Student: The target is the N-terminal Ras-GEF domain of Ras guanine nucleotide exchange factor Q from Dictyostelium discoideum, and the binder is a nanobody.

Target sequence: DKDEVIAGERDKIIGLFTDISKVTGTQFLEEFLFTYHYYMTSVDLLENLKGRFNNPLMDQAAQSISILEENHDKVKIEQLSTHIRLRVINVIKKWIENHGYAFATDINLYQMLVDFIDGDVMSFSQRWGQYLKKAINDSG

Starting nanobody: QVQLVETGGGLVQPGGSLRLSCTASGFTISYNNMNWVRQAPGKGLEWLSGIYGYFGDIYYADSVKGRFTISRDNAKNTLYLQMNSLQPDDTAVYFCAKGRYEDNLPTTDLGEMAYWGQGTQVTVSS

Predicted structure:
Amino acid sequence: DKDEVIAGERDKIIGLFTDISKVTGTQFLEEFLFTYHYYMTSVDLLENLKGRFNNPLMDQAAQSISILEENHDKVKIEQLSTHIRLRVINVIKKWIENHGYAFATDINLYQMLVDFIDGDVMSFSQRWGQYLKKAINDSG
Amino acid sequence: QVQLVETGGGLVQPGGSLRLSCTASGFTISYNNMNWVRQAPGKGLEWLSGIYGYFGDIYYADSVKGRFTISRDNAKNTLYLQMNSLQPDDTAVYFCAKGRYEDNLPTTDLGEMAYWGQGTQVTVSS
């Protein structure tokens, strides 16, 4: 099914930007943000980013998490979740700052982003929540 | 214990180039906000460039954009500043600095830089 194949590719693409085992260059992220409409809608992208933010240790990391837990590395597990959340925030930041026209032209998408920033992001990091709130207001 | 050691300074003629190195110990540079800052004789501190967190976003001050290049080697835990087209007003002590937070948030606020090296002198003179 074409929609299932496209969804699988979206999951792999989001994983590239948020997986701590990969170093994805700034150029690749910027190219993705110019071209993501071939793969998903803006709402799809935001929902996938929110999903990764709220479940940063998704299935592809499960075996690694189990090994860390067996070695009593709970501090590293929390650090891994934090790093993944920060990577999601970085994608959001680049989207707002360099590709913000999507939010200027789609009020529903804009409101979804503001809700995410004021809720989940602010709860995770007040500094990042305030930064992104200012960034979206400045780009408007 | 956190340590930052700058090397690579020296005397260079106008138009010349230098590469500064900053070797870090006690923490991993790839998860941290790393910055270059300079202090010219009789002047305050001037932020020059930063590379921030795991994604390694890079920013430059307008005064050095196009002439200076920040980079890092995570395997050597070392930050670099390649300085090209040096001018006499680039004469300064150059510091590398580690940000206070491991949150990838870009900042030019010197008050958020918790650890500093001792600096390396760069002199641009004919």
């Amino acid at each position: 099914d074409k929609d299932e194949v496209i969804a699988g590719e979206r999951d792999k693409i989001i994983g590239l930007f948020t997986d701590i085992s990969k170093v994805t260059g700034t150029q690749f992220l910027e190219e993705f943000l110019f071209t993501y409409h071939y793969y998903m809608t803006s709402v799809d992208l935001l929902e996938n980013l929110k999903g990764r933010f709220n479940n940063p240790l998704m299935d592809q990391a499960a075996q690694s998490i189990s090994i860390l837990e067996e070695n009593h590395d709970k501090v590293k597990i929390e650090q891994l979740s934090t790093h993944i959340r920060l990577r999601v925030i970085n994608v959001i930041k680049k989207w707002i700052e360099n590709h913000g026209y999507a939010f200027a032209t789609d009020i529903n998408l804009y409101q979804m982003l503001v809700d995410f920033i004021d809720g989940d992001v602010m709860s995770f990091s007040q500094r990042w929540g305030q930064y992104l709130k200012k960034a979206i207001n400045d780009s408007g | 214990q956190v340590q930052l050691v700058e090397t690579g300074g020296g005397l260079v003629q106008p138009g010349g180039s230098l590469r500064l190195s900053c070797t870090a110990s006690g923490f991993t540079i790839s998860y941290n906000n790393m910055n270059w800052v300079r202090q010219a004789p009789g002047k305050g501190l001037e932020w020059l460039s930063g590379i921030y967190g795991y994604f390694g976003d890079i920013y430059y001050a307008d005064s050095v954009k196009g002439r200076f290049t920040i980079s890092r080697d995570n395997a050597k835990n070392t930050l670099y500043l390649q300085m090209n087209s040096l001018q006499p007003d680039d004469t300064a002590v150059y510091f590398c600095a580690k940000g206070r937070y491991e949150d990838n948030l870009p900042t030019t606020d010197l008050g958020e830089m918790a650890y500093w090296g001792q600096g390396t002198q760069v002199t641009v003179s004919s």

What is the site like?

Tutor: It is mostly helical, with basic side chains beside hydrophobic ones. The nanobody's CDR2 loop meets target Arg87, Asn90 and Lys93, CDR3 lies against Arg127, Trp128 and Tyr131, and CDR1 touches His83. Numbering is sequential along each chain rather than by antibody convention. Every structure and effect on binding here comes from computation, not experiment.

Student: How does a mutant with Y54P, F55L and N104G fare?

Tutor: Predicted binding is about unchanged. In CDR2, Tyr54's hydrogen bond to the target's Lys22 backbone gives way to one from Pro54's backbone to target Arg87. Leu55 keeps target Asn90 and adds Val91, but loses the phenylalanine's contacts with Phe17, Leu29 and Arg87. In CDR3, position 104 only grazes the target either way. Gains and losses may cancel, and the parent sequence stays.

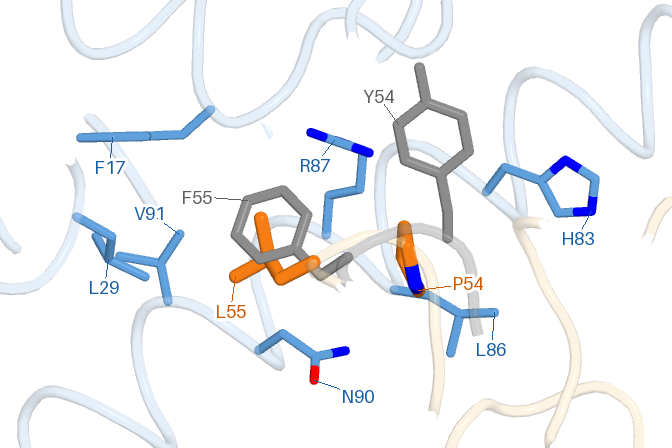
Binder mutations F55L and Y54P near target Phe17, Arg87 and Asn90, with old side chains gray, new ones orange and target residues blue. These views use one predicted model apiece and draw its polar contacts as dashes; some don't hold up in repeat predictions, and the text doesn't count them.

Student: What about Y54Q, G56S and D103N?

Tutor: This mutant underperforms in silico. Binder Gly56 has no stable contact to lose, but Tyr54 rests on target Val23 and Arg87, and Asp103 forms a salt bridge with target Arg127. Losing the ring and the charge could both matter, though the mutant's placement is too uncertain to tell.

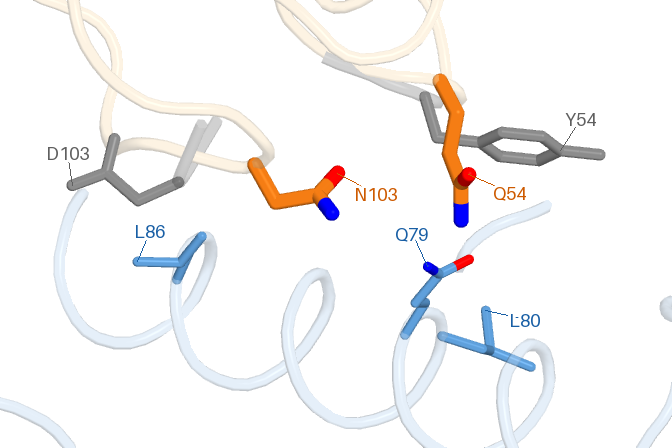
Y54Q and D103N with target Gln79, Leu80 and Leu86, the old binder overlaid on the new pose.

Student: And Y54Q with Y101Q and D103I?

Tutor: Predicted binding is weaker. Besides losing Tyr54, the binder gives up the Tyr101 ring and the Asp103 charge, which both engage target Arg127. Rings and acids suit arginine's flat, positive tip, so that is a plausible cost, but no reliable arrangement emerges to confirm it.

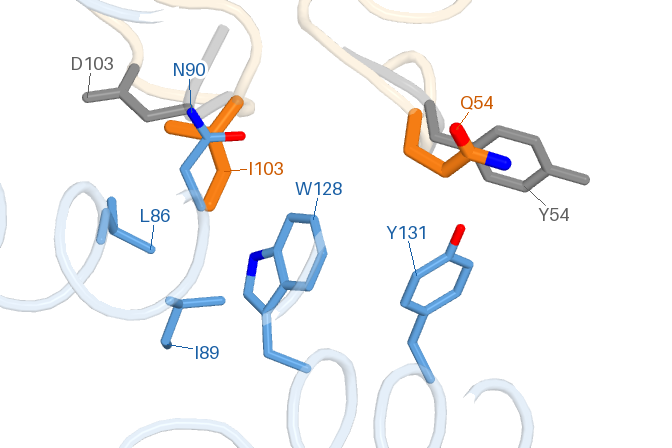
Y54Q and D103I with target Leu86, Asn90 and Trp128, the old binder superimposed on the new pose.

Student: What do Y31L, F55Y and Y101W do?

Tutor: Together they are predicted to diminish binding. In the parent sequence, Tyr31 touches target His83, Phe55 reaches target Phe17 and Leu29, and Tyr101 leans on target Arg127. An added hydroxyl or larger ring might fit poorly, but the new contacts are uncertain and no single mutation can be blamed.

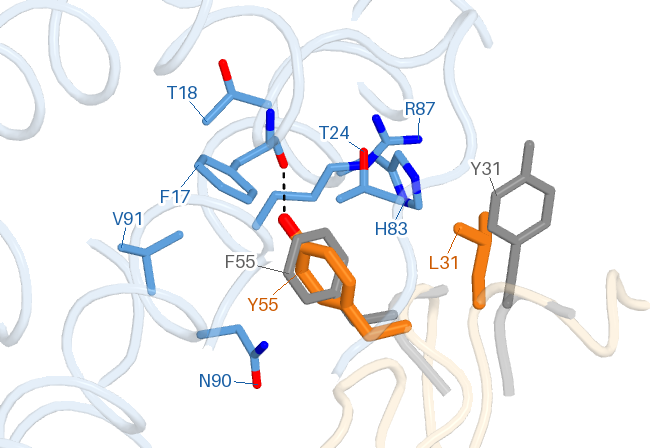
F55Y and Y31L with target Phe17, His83, Arg87 and Asn90.

Student: How about F55L, N104D and L105F?

Tutor: The mutant underperforms the parent sequence in silico. It shrinks a CDR2 contact, adds a charge near target Leu86 and Trp128, and enlarges the residue lying against target Arg127, Trp128 and Tyr131. An acid may be unwelcome beside hydrophobic groups, although without a dependable pose that remains a guess.

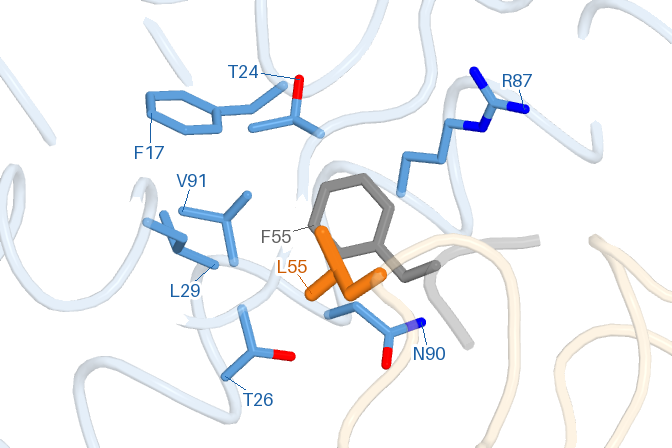
F55L among target Phe17, Leu29, Arg87 and Asn90.

Student: What happens with Y31S alone?

Tutor: Predicted binding holds about level. Serine in CDR1 loses the tyrosine's contact with target His83, and binder Pro106 slips off target Lys93 and Trp128. Those contacts therefore seem to contribute little here. The mutation is not kept.

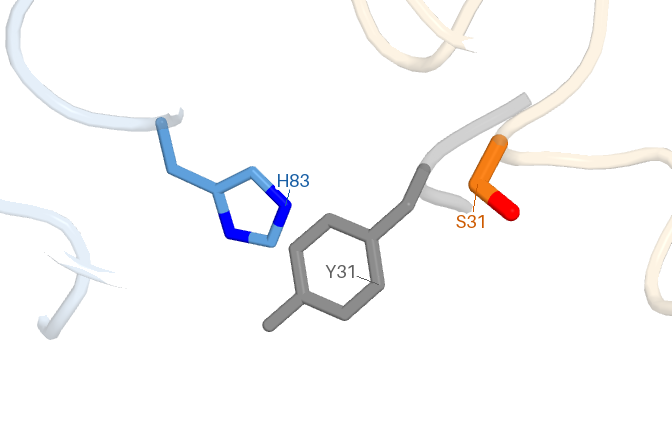
Y31S beside target His83.

Student: And L105W?

Tutor: It is predicted to diminish binding. Binder Leu105 fits against target Arg127, Trp128 and Tyr131, whereas the tryptophan mutant cannot be placed with confidence. Its double ring may be too large for that spot.

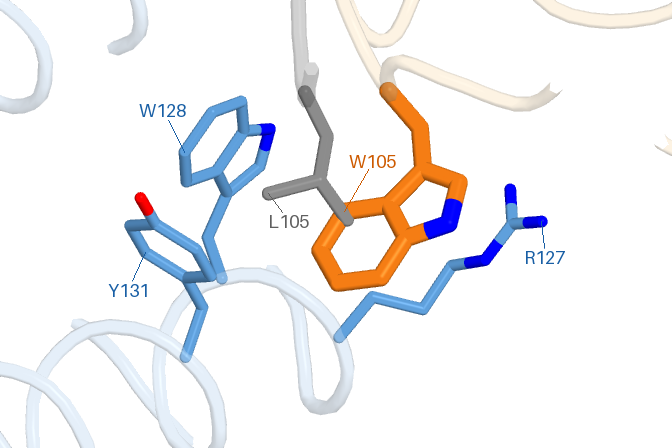
L105W with target Arg127, Trp128 and Tyr131.

Student: What does N104I do?

Tutor: Predicted binding is weaker. Binder Asn104 only brushes target Leu86 and Trp128, and the mutant's position is unresolved, so contacts don't explain this. Isoleucine branches close to the backbone and might restrict the shape of CDR3.

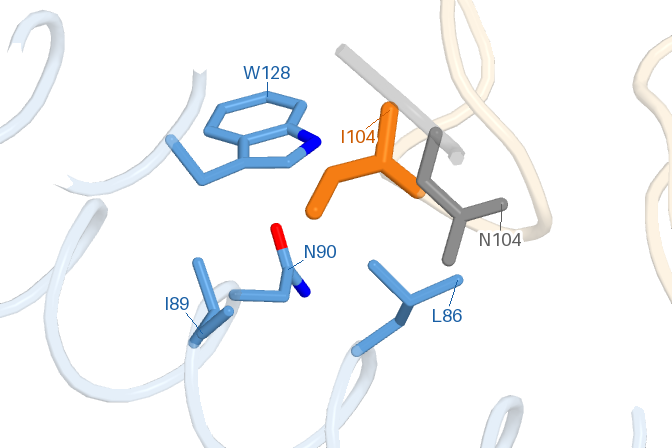
N104I near target Leu86, Ile89, Asn90 and Trp128.

Student: What comes of Y31Q, Y54E and D103M?

Tutor: The combination underperforms in silico. It removes the tyrosines lying against target His83 and Arg87, and methionine cannot reproduce the aspartate's salt bridge to target Arg127. No trustworthy pose shows what replaces them. Binder positions 54 and 103 again change together, so their effects cannot be separated.

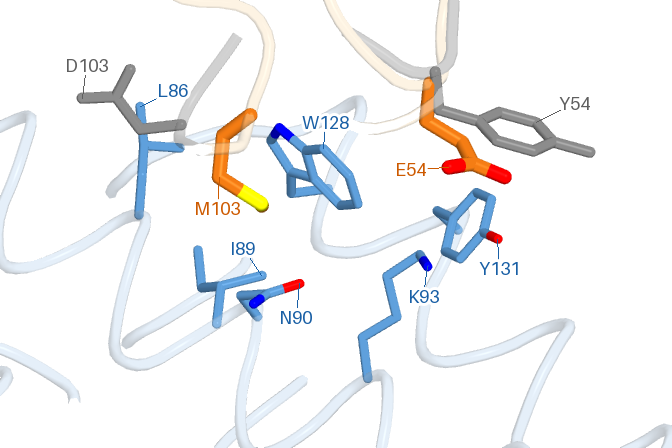
Y54E and D103M with target Asn90, Lys93 and Trp128, the old binder overlaid on the new pose.

Student: What about F55E?

Tutor: It is predicted to boost binding. Glutamate gives up the phenylalanine's hydrophobic contacts with target Phe17 and Leu29, but stays against Arg87 and Asn90 and adds a salt bridge to Arg87. Pairing with that charge apparently outweighs the lost packing. This mutant becomes the parent sequence.

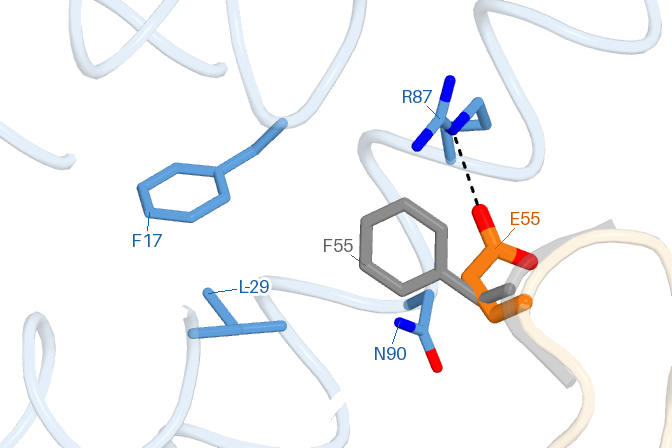
F55E with target Phe17, Leu29, Arg87 and Asn90.

Student: On that background, what does L105F do?

Tutor: It makes little difference in silico and is not kept. Phenylalanine touches target Arg127, Trp128 and Tyr131 just as leucine does. Elsewhere, binder Glu102 gains a hydrogen bond to target His83 while Tyr101 leaves target Arg127, suggesting that CDR3 trades contacts without net benefit.

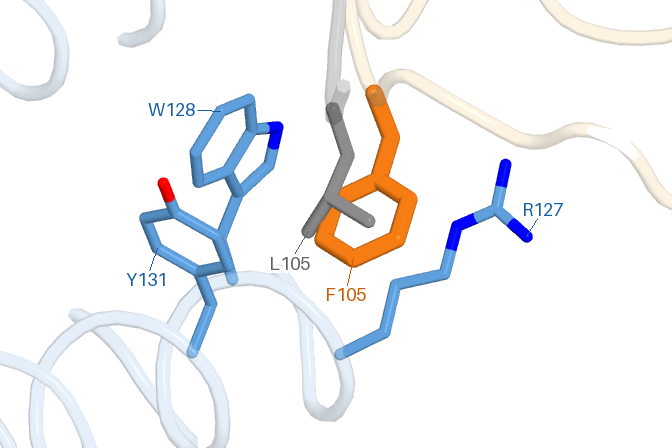
L105F against target Arg127, Trp128 and Tyr131.

Student: And E55L?

Tutor: Predicted binding is weaker than for the parent sequence. The salt bridge to target Arg87 disappears, and the nanobody docks differently, with Leu55 on target Leu80 and His83. The glutamate may help hold this version of the binder in place, and it stays.

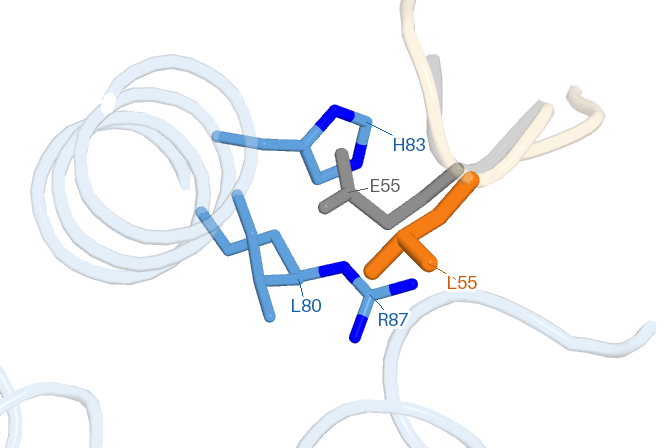
E55L with target Leu80, His83 and Arg87, the old binder superimposed on the new pose.

Student: How does L105V compare?

Tutor: It performs on a par with the parent sequence in silico. Valine is smaller yet still reaches target Arg127, Trp128 and Tyr131, so a compact hydrophobic group seems sufficient. Binder Glu55 gains a backbone hydrogen bond with target Thr26, while Tyr31 and Pro106 lose their contacts with target His83 and Lys93, respectively. The parent sequence stands.

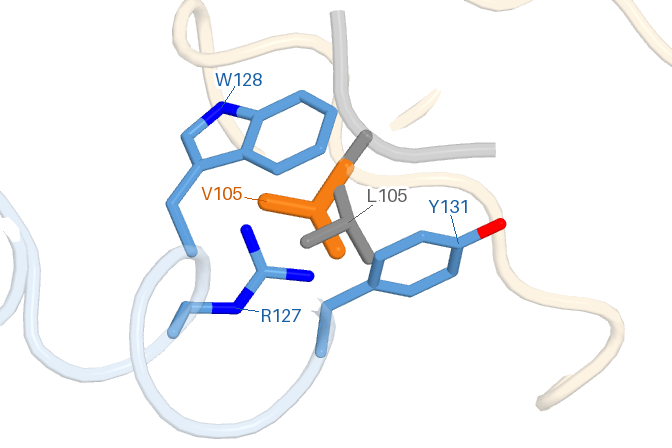
L105V beside target Arg127, Trp128 and Tyr131.

Student: What if E55L, N104G and L105V come together?

Tutor: This mutant outperforms the parent sequence in silico, and all three mutations carry forward. Leu55 now lies against target Arg87 and Asn90, even without a salt bridge. Gly104 merely skims target Trp128, Val105 keeps the leucine's partners, and Tyr54 shifts its packing from target Arg87 to His83.

Student: Why would leucine at 55 behave differently here?

Tutor: Perhaps flexible glycine and compact valine let CDR3 settle in a way that also accommodates leucine in CDR2. N104G never appears alone, though, and with Leu55 and Pro54 it leaves predicted binding level. The credit belongs to the combination.

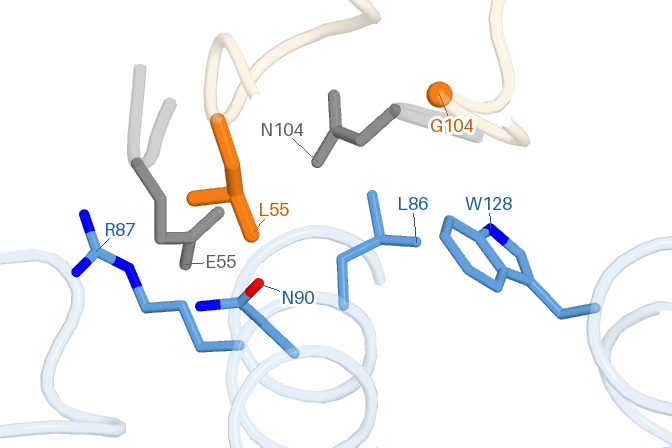
E55L and N104G with target Leu86, Arg87, Asn90 and Trp128.

Student: What is the effect of Y52F?

Tutor: Predicted binding is stronger, and the mutation joins the parent sequence. Neither residue at this CDR2 position makes lasting contact with the target, but nearby Tyr54 regains its packing against target Arg87. Removing the hydroxyl may act indirectly, by adjusting how the loop sits.

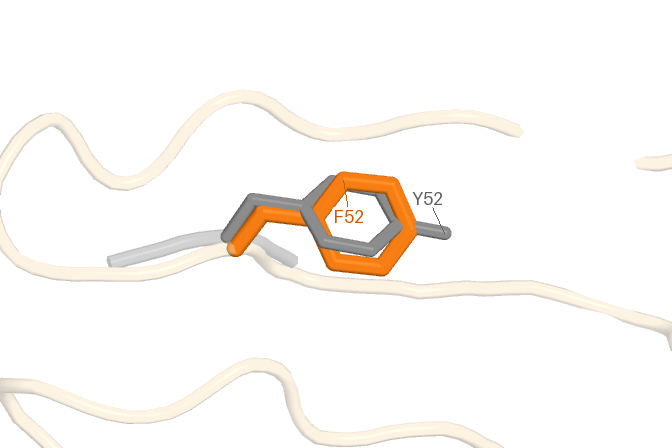
Y52F, with no target residue close enough to be drawn.

Student: And V105Y?

Tutor: Predicted binding is far weaker. Tyrosine still touches target Arg127, Trp128 and Tyr131, but contacts shift in the other loops. Binder Tyr54 loses target His83 and its hydrogen bond to Arg87, bonding instead to the Lys22 backbone, and binder Leu55 leaves target Leu86. New contacts from Tyr31 to target Ile20 and Arg87 evidently fail to compensate. Since phenylalanine is tolerated in an earlier parent sequence, the hydroxyl's extra length or polarity may be responsible, or this background may leave less room. Valine stays.

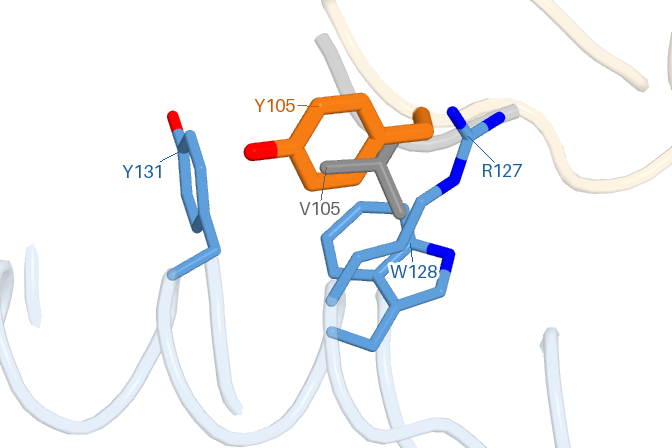
V105Y with target Arg127, Trp128 and Tyr131.

Student: Which design comes out best overall?

Tutor: The one carrying Y52F, F55L, N104G and L105V. It far outperforms the starting nanobody in silico, and its interface is predicted with moderate confidence.

Its sequence: QVQLVETGGGLVQPGGSLRLSCTASGFTISYNNMNWVRQAPGKGLEWLSGIFGYLGDIYYADSVKGRFTISRDNAKNTLYLQMNSLQPDDTAVYFCAKGRYEDGVPTTDLGEMAYWGQGTQVTVSS

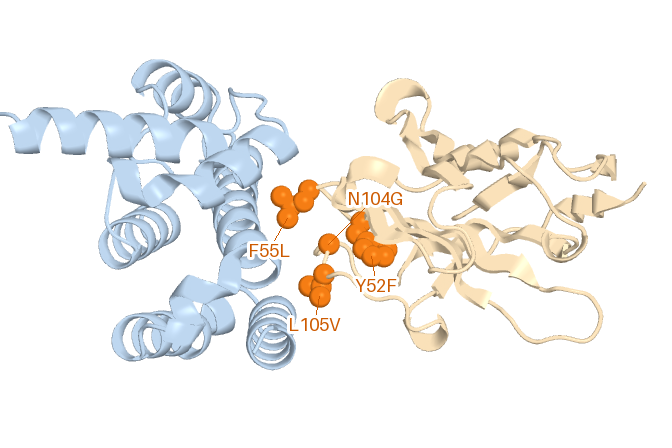
The whole final complex, with the target pale blue, the binder pale orange and side chains that differ from the start as orange spheres.

Student: So what does this target want from a binder?

Tutor: The predictions favor hydrophobic packing flanked by partners for the target's positive charges. In CDR2, that means aromatic Tyr54 against target His83, Leu86 and Arg87, with a hydrogen bond to the arginine, and Leu55 against target Leu86, Arg87, Asn90 and Trp128. Leucine is favored there alongside Gly104 and Val105, whereas glutamate does better with the original CDR3. Phenylalanine is preferred to tyrosine at 52, apparently as support.

In CDR3, they favor compact Val105 and Pro106 on target Trp128 and Tyr131. The best model also keeps acidic Asp103 and Glu112 and aromatic Tyr101 around target Arg127, and Asp57 and Tyr59 on target Lys93, though no mutant isolates their contributions. The ring at binder position 31 appears dispensable, at least in the starting design.

The predictions argue against tryptophan or tyrosine at 105, isoleucine at 104, and combinations that remove both Tyr54 and Asp103.